User: The target is a T9SS type A sorting domain-containing protein from Hymenobacter.

Target sequence: MSDSNRTSFLAFDLIGSGCAVSPEVTPSPQHHDRETGGQFTLGQNYPNPFVSETTVPFTLNTNADVRLDLFDLMGRKMAGVVRKGRSAGAQSIKLNLDGMGLSAGDYTYQLEVTTRHGVYRQRKLMTAE

Starting binder: PSEAAARAAFDRFVRRMKRNMMRSARESGGGDPDENQSFSLTPDFRRRLFRSFKREYFRINGQ

Structure prediction before any mutation:
């Protein structure tokens, strides 16, 4: 949907912007739209912060396979949940992370969505208490 | 308490964790069997988790 807008703002030479061009003249793309390709919306986990259980909500705009990956702050993958053959619509993955030995801190979850149009990813932070 | 006993306890613990995750996934899906849903720990994380599990296991059982 936003291809012309993204292409226009990511044009690599902004003619007429003046002589002193700063990085802010280069448009900051709506990275959520680019990352998802219009295929899904990833929500914030709840509760957040969490103690041992939390739910990751998301909406699929088309049928898809999904993979939810969990990472520590050092970017190391800890675990993943795979669900194939998901129908479009509101969805969620309830995580029971009791026993994984998570210390208090920030962790990343990434939803990877594979549709007939390609593979798309978005990540968010979840905070363990 | 032995390392073999700690390993066996850890393997049961991980199986329970995976079962709980798979149960949660089924509840939000269209009733598909396990072949369409899975949960896994990376080998590196599993190794680190076992190290912590074993330390606690010996503390509790070995005094």
């Amino acid at each position: 949907m936003s291809d012309s807008n993204r292409t226009s703002f990511l044009a690599f030479d902004l003619i007429g912007s003046g002589c002193a061009v700063s990085p802010e003249v280069t448009p900051s793309p709506q990275h959520h739209d680019r990352e998802t390709g219009g295929q899904f919306t990833l929500g914030q986990n709840y509760p957040n912060p969490f103690v041992s259980e939390t739910t990751v909500p998301f909406t699929l705009n088309t049928n898809a396979d999904v993979r939810l990956d969990l990472f520590d702050l050092m970017g190391r993958k800890m675990a993943g949940v795979v669900r194939k053959g998901r129908s479009a619509g509101a969805q969620s993955i309830k995580l029971n992370l009791d026993g994984m030995g998570l210390s208090a801190g920030d962790y990343t979850y990434q939803l990877e969505v594979t549709t007939r149009h390609g593979v798309y990813r978005q990540r968010k932070l979840m905070t363990a208490e | 308490p032995s390392e073999a006993a700690a390993r066996a306890a850890f393997d049961r613990f991980v199986r329970r964790m995976k079962r709980n995750m798979m149960r949660s996934a089924r509840e939000s899906g269209g009733g598909d069997p396990d072949e369409n849903q899975s949960f896994s720990l990376t080998p590196d994380f599993r190794r680190r988790l076992f190290r912590s599990f074993k330390r606690e296991y010996f503390r509790i059982n070995g005094q």

All structures and effects on binding are computed by a model rather than measured. What happens with the binder mutation Phe39 to Leu?

Advisor: Predicted affinity decreases, so the starting binder remains the reference. On the binder's strand, Phe39 rests against target Ala79 and Val81, which leucine only grazes. The smaller side chain probably covers this patch less well. Binder Ser28 also loses its hydrogen bond to the backbone of target Ser92.

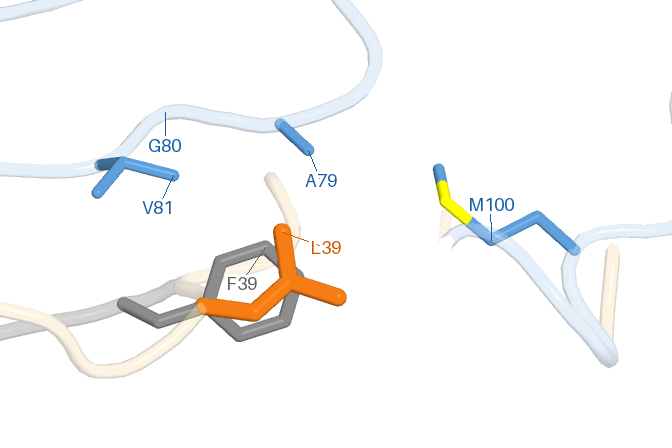
Phe39 to Leu, with the old side chain gray, the new one orange, and target Ala79, Gly80, Val81 and Met100 blue. Dashes in these pictures mark polar contacts in a single prediction; some don't hold up in repeat predictions, and the text doesn't count them.

User: What about Asp32 to Leu?

Advisor: This variant ranks higher and becomes the reference. In a binder loop, Asp32 has no lasting target contact, whereas leucine lies against target Arg83 and Arg86. Binder Ser28 also gains packing with target Ile93 and Lys94, and a hydrogen bond to the latter's backbone. The benefit could come from the new contacts or from removing aspartate.

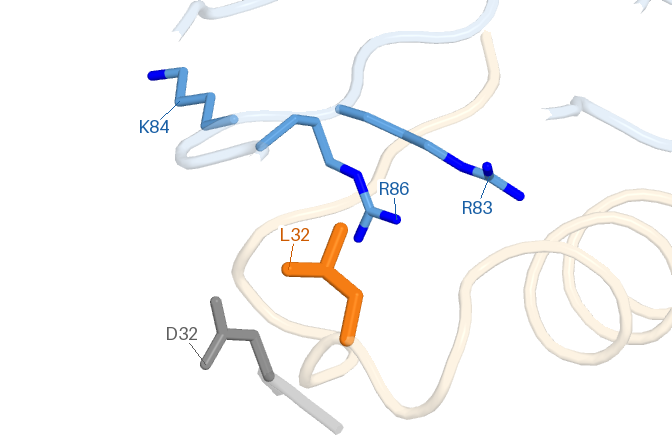
Asp32 to Leu, beside target Arg83, Lys84 and Arg86.

User: And Phe13 to His?

Advisor: Predicted binding is stronger, and His13 joins Leu32 in the reference. Either ring, on the binder's first helix, touches target Gly99, but histidine also hydrogen-bonds to its backbone. A polar ring plausibly suits the exposed main chain of a glycine.

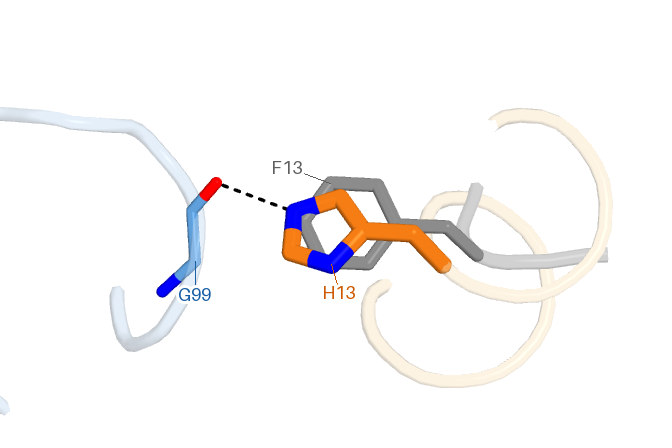
Phe13 to His, beside target Gly99.

User: How does Ser40 to Val fare?

Advisor: It ranks about the same, so Ser40 stays. Both residues pair with target Gly80 through a hydrogen bond between backbones, which needs no particular side chain.

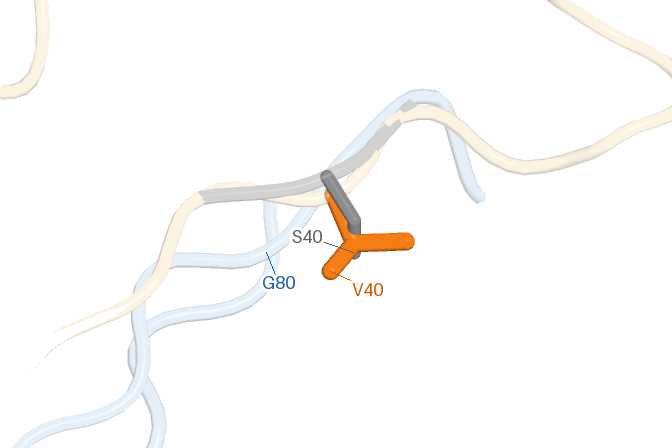
Ser40 to Val, opposite target Gly80.

User: What does Phe45 to Met do?

Advisor: It is expected to reduce affinity and is dropped. From the binder's second helix, both side chains contact target Met78 and Met100, but a flexible chain may fit them less snugly than a flat ring. Binder Arg48 also loses its packing against target Arg76.

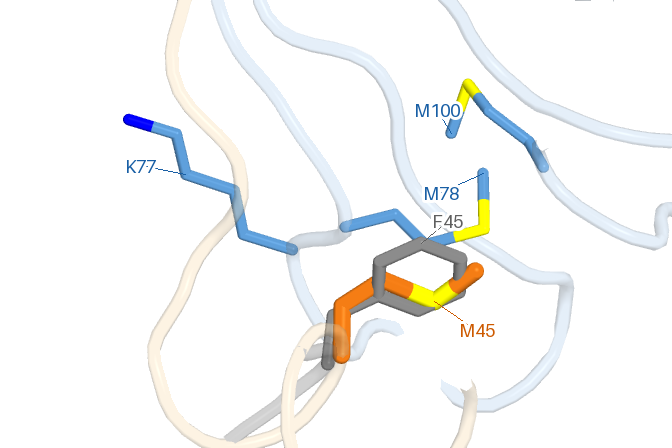
Phe45 to Met, near target Lys77, Met78 and Met100.

User: What about Met17 to Asn together with Ser28 to Met?

Advisor: Predicted affinity decreases sharply, and neither is kept. In the first helix, Met17 lies against target Gly99 and Met100, while asparagine only brushes Gly99. Ser28 hydrogen-bonds to target Arg83 and the backbones of Ser92 and Lys94; methionine loses those bonds and makes only glancing contact.

Binder Glu27 also loses its salt bridge to target Lys94, and binder Leu32 and Gln37 lose contacts with target Arg83. Lost packing and a disrupted polar network may both contribute, but the two mutations cannot be judged separately.

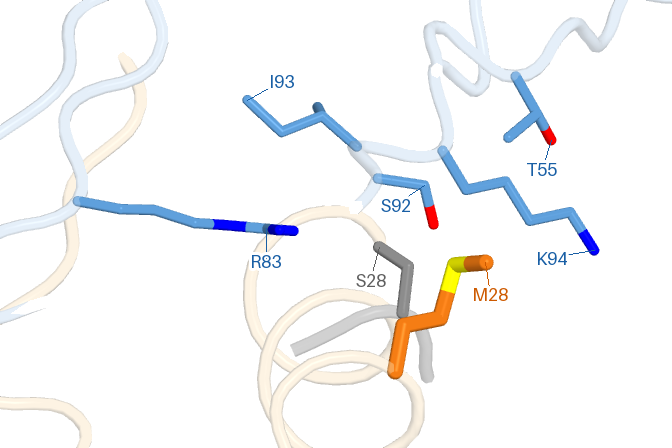
Ser28 to Met, among target Thr55, Arg83, Ser92, Ile93 and Lys94.

User: And Glu27 to Arg with Leu41 to Val?

Advisor: Predicted binding is about unchanged, and the reference stands. Arginine replaces the salt bridge to target Lys94 with a nearby like charge, while either residue at strand position 41 only skims target Met78 and Ala79. The contacts do not explain why the charge reversal is tolerated.

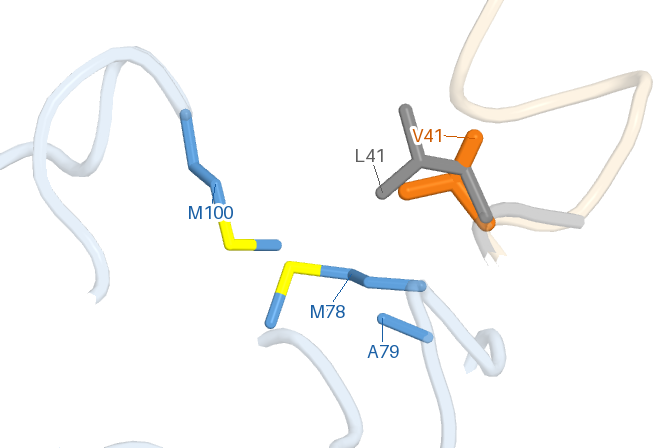
Leu41 to Val, near target Met78, Ala79 and Met100.

User: What happens with Thr42 to Phe?

Advisor: The ranking holds about level, so Thr42 stays. This loop position loses a hydrogen bond to the backbone of target Lys77, but still nestles against Lys77 and Met78 and pairs with the Met78 backbone. The hydroxyl appears dispensable.

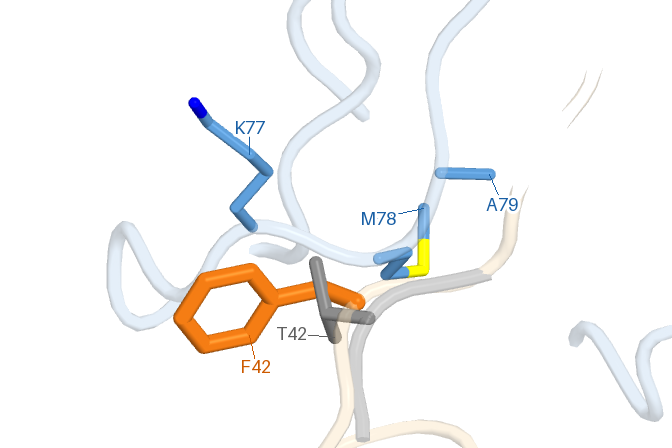
Thr42 to Phe, beside target Lys77, Met78 and Ala79.

User: How about Ala25 to Leu with Leu49 to Phe?

Advisor: This variant is more likely to bind, by the model, and both mutations enter the reference. In the first helix, Leu25 reaches target Val81 and keeps its backbone hydrogen bond to target Arg83, though one to Lys94 is lost. In the second helix, Phe49 contacts target Met100 as leucine does. Fuller hydrophobic packing is a reasonable explanation, but neither mutation can take the credit alone.

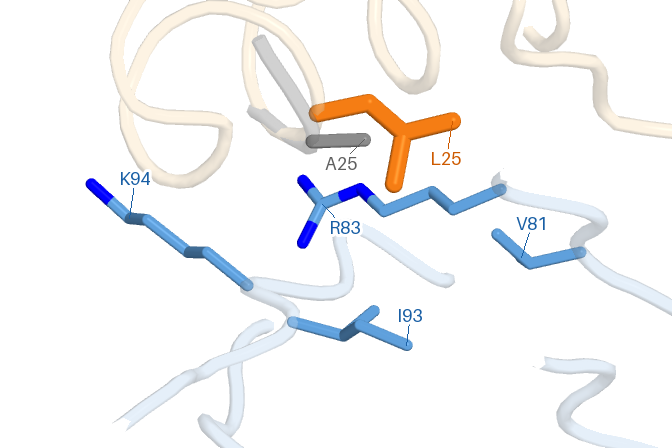
Ala25 to Leu, among target Val81, Arg83, Ile93 and Lys94.

User: What does Gly29 to Ala do?

Advisor: Predicted affinity hardly moves, and Gly29 stays. This helix position hydrogen-bonds to target Arg86 through its backbone, with or without the methyl group.

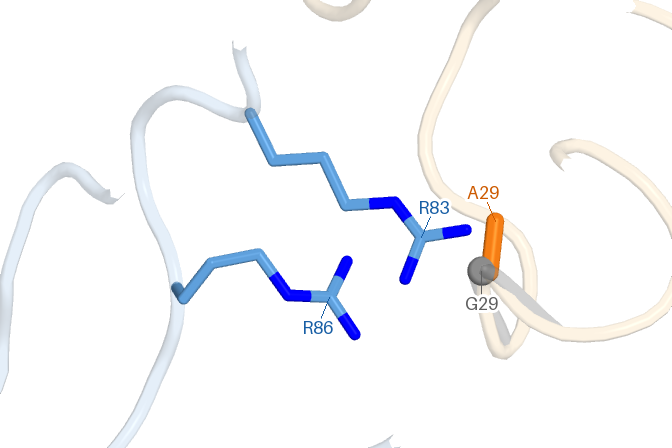
Gly29 to Ala, near target Arg83 and Arg86.

User: And Leu25 to Val?

Advisor: It ranks alongside the reference, which keeps Leu25. Valine preserves the contacts with target Val81 and Arg83 and adds a backbone bond to Lys94, while binder Gln37 loses its hydrogen bond to Arg83. A smaller branched side chain seems sufficient.

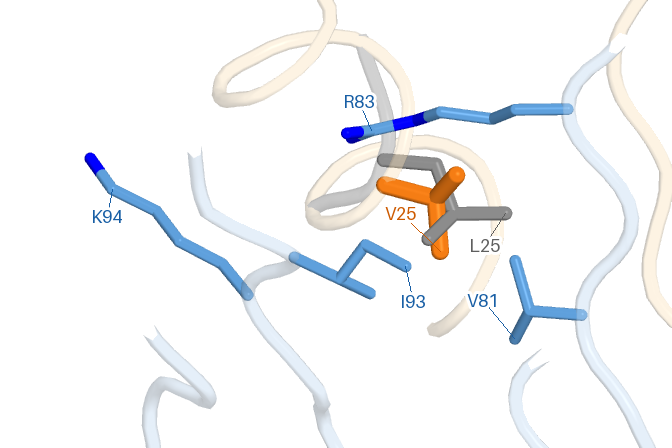
Leu25 to Val, among target Val81, Arg83, Ile93 and Lys94.

User: What about Leu32 to Ala?

Advisor: Expected affinity is much the same, and Leu32 stays. Alanine gives up the packing against target Arg83 and Arg86, while the backbone of binder Ser28 gains a bond to Arg83. The earlier gain at position 32 may therefore owe more to removing aspartate than to leucine's bulk.

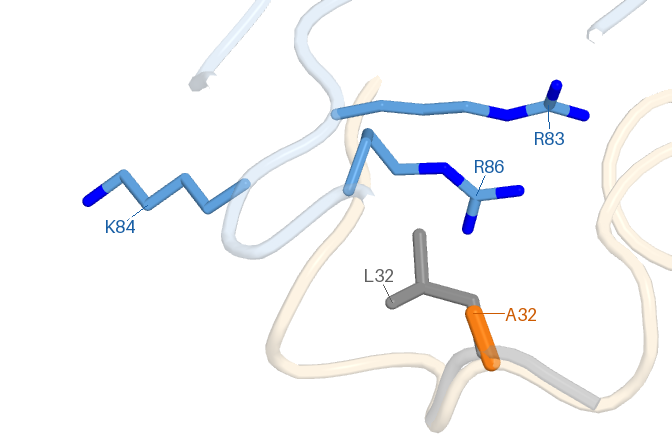
Leu32 to Ala, beside target Arg83, Lys84 and Arg86.

User: How does Phe45 to Tyr fare?

Advisor: By the model, it is about as likely to bind, so Phe45 stays. Tyrosine keeps the contacts with target Met78 and Met100 and adds a hydrogen bond to the Met100 backbone, without evident benefit. Taken with the methionine variant, this suggests the aromatic ring is what counts.

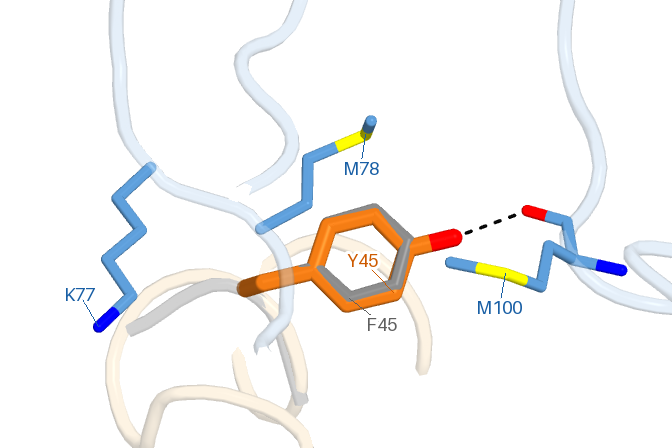
Phe45 to Tyr, near target Lys77, Met78 and Met100.

User: What about Met17 to Ile with Asn36 to Asp?

Advisor: Predicted binding is similar, and neither is adopted. Isoleucine covers target Gly99 and Met100 as methionine does, suggesting that another hydrophobic residue can serve. At loop position 36, aspartate retains the backbone pairing with target Lys84.

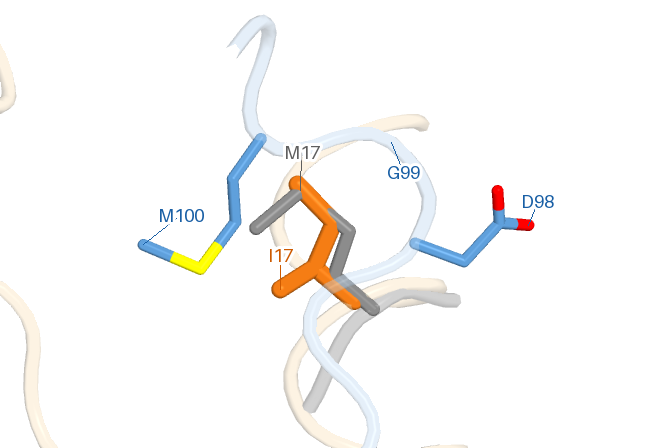
Met17 to Ile, beside target Asp98, Gly99 and Met100.

User: And Asn36 to Leu?

Advisor: The rank is essentially unchanged, so Asn36 stays. Leucine adds side-chain contact with target Lys84, but the backbone bond shared by asparagine, aspartate and leucine seems to be this position's main role.

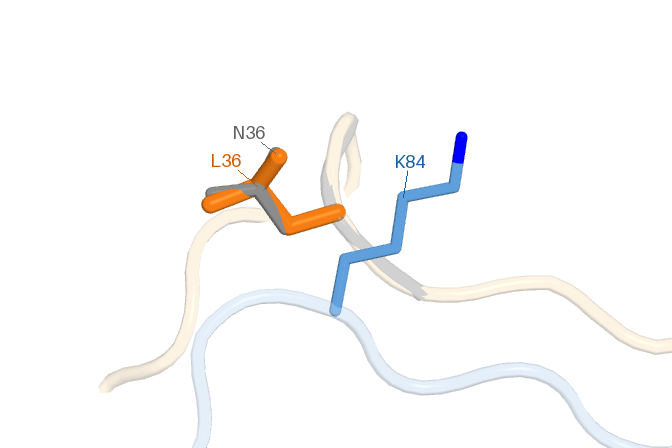
Asn36 to Leu, beside target Lys84.

User: What does Asn20 to Ser do?

Advisor: It has little effect on predicted affinity and is not kept. Both side chains scarcely reach target Asn96 from the first helix, so there is probably little to gain or lose.

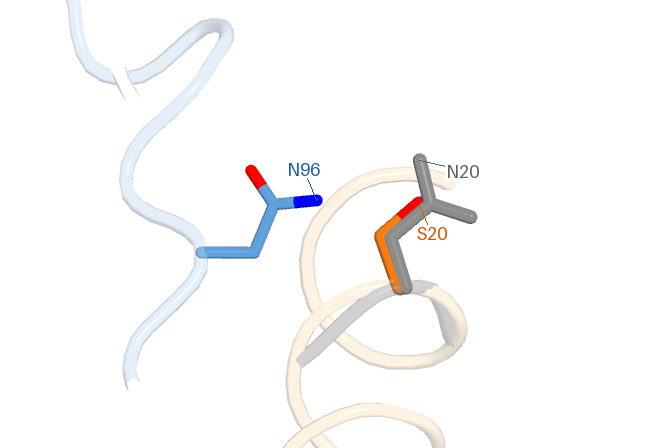
Asn20 to Ser, near target Asn96.

User: How about Leu25 to Ala with Leu32 to Phe?

Advisor: Predicted binding is weaker, and the reference stands. Ala25 loses contact with target Val81, while Phe32 lies along target Lys84, Gly85 and Arg86 and no longer against Arg83. A cost from uncovering Val81 would fit the other variants at position 25, though the phenylalanine could also be responsible.

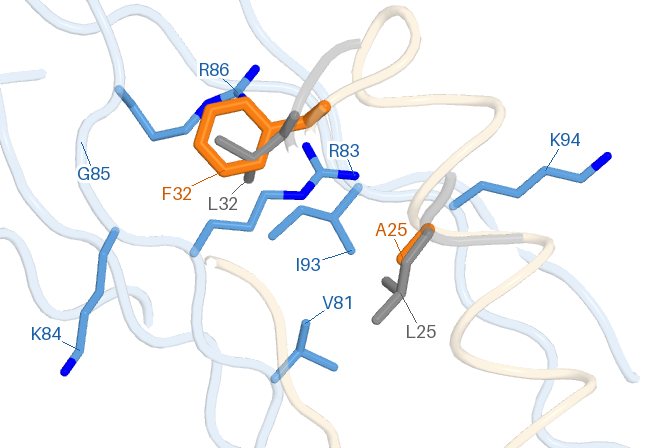
Leu32 to Phe and Leu25 to Ala, with target Val81, Arg83, Lys84, Gly85, Arg86, Ile93 and Lys94.

User: Which design ranks highest overall?

Advisor: The one combining Phe13 to His, Ala25 to Leu, Asp32 to Leu and Leu49 to Phe. It ranks far above the start, and its interface is predicted with confidence.

Its sequence is: PSEAAARAAFDRHVRRMKRNMMRSLRESGGGLPDENQSFSLTPDFRRRFFRSFKREYFRINGQ

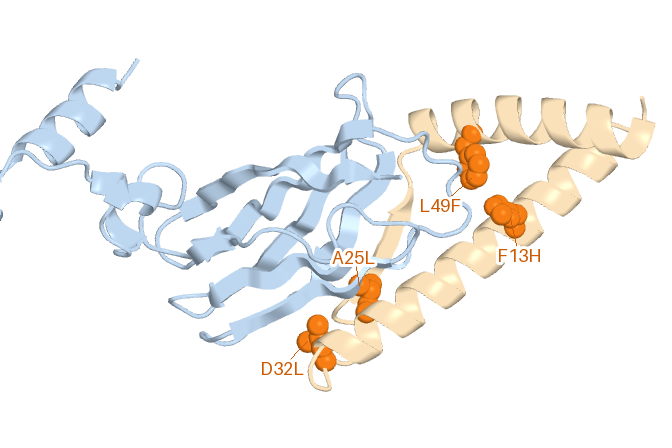
The whole final complex, with the target pale blue, the binder pale orange and side chains that differ from the start as orange spheres.

User: What does this target want from a binder?

Advisor: The predictions favor a binder that pairs with the target's strand and covers the neighboring hydrophobic surface. Binder positions 36, 38, 40 and 42 make backbone bonds to target Lys84, Val82, Gly80 and Met78, and the side-chain changes tried at 36, 40 and 42 are tolerated.

For packing, they favor aromatic rings at binder 39, by target Ala79, and at 45, against target Met78 and Met100. Paired mutations also suggest methionine or isoleucine at 17 and phenylalanine at 49, both by target Met100, and leucine at 25, by target Val81, where valine does about as well.

The favored polar contacts come from binder His13, to the backbone of target Gly99, and probably from a small hydrogen-bonding residue such as Ser28, between target Arg83 and Lys94. The predictions argue against leucine at 39, methionine at 45 and aspartate at 32, against combining Ala25 with Phe32, and most strongly against combining Asn17 with Met28.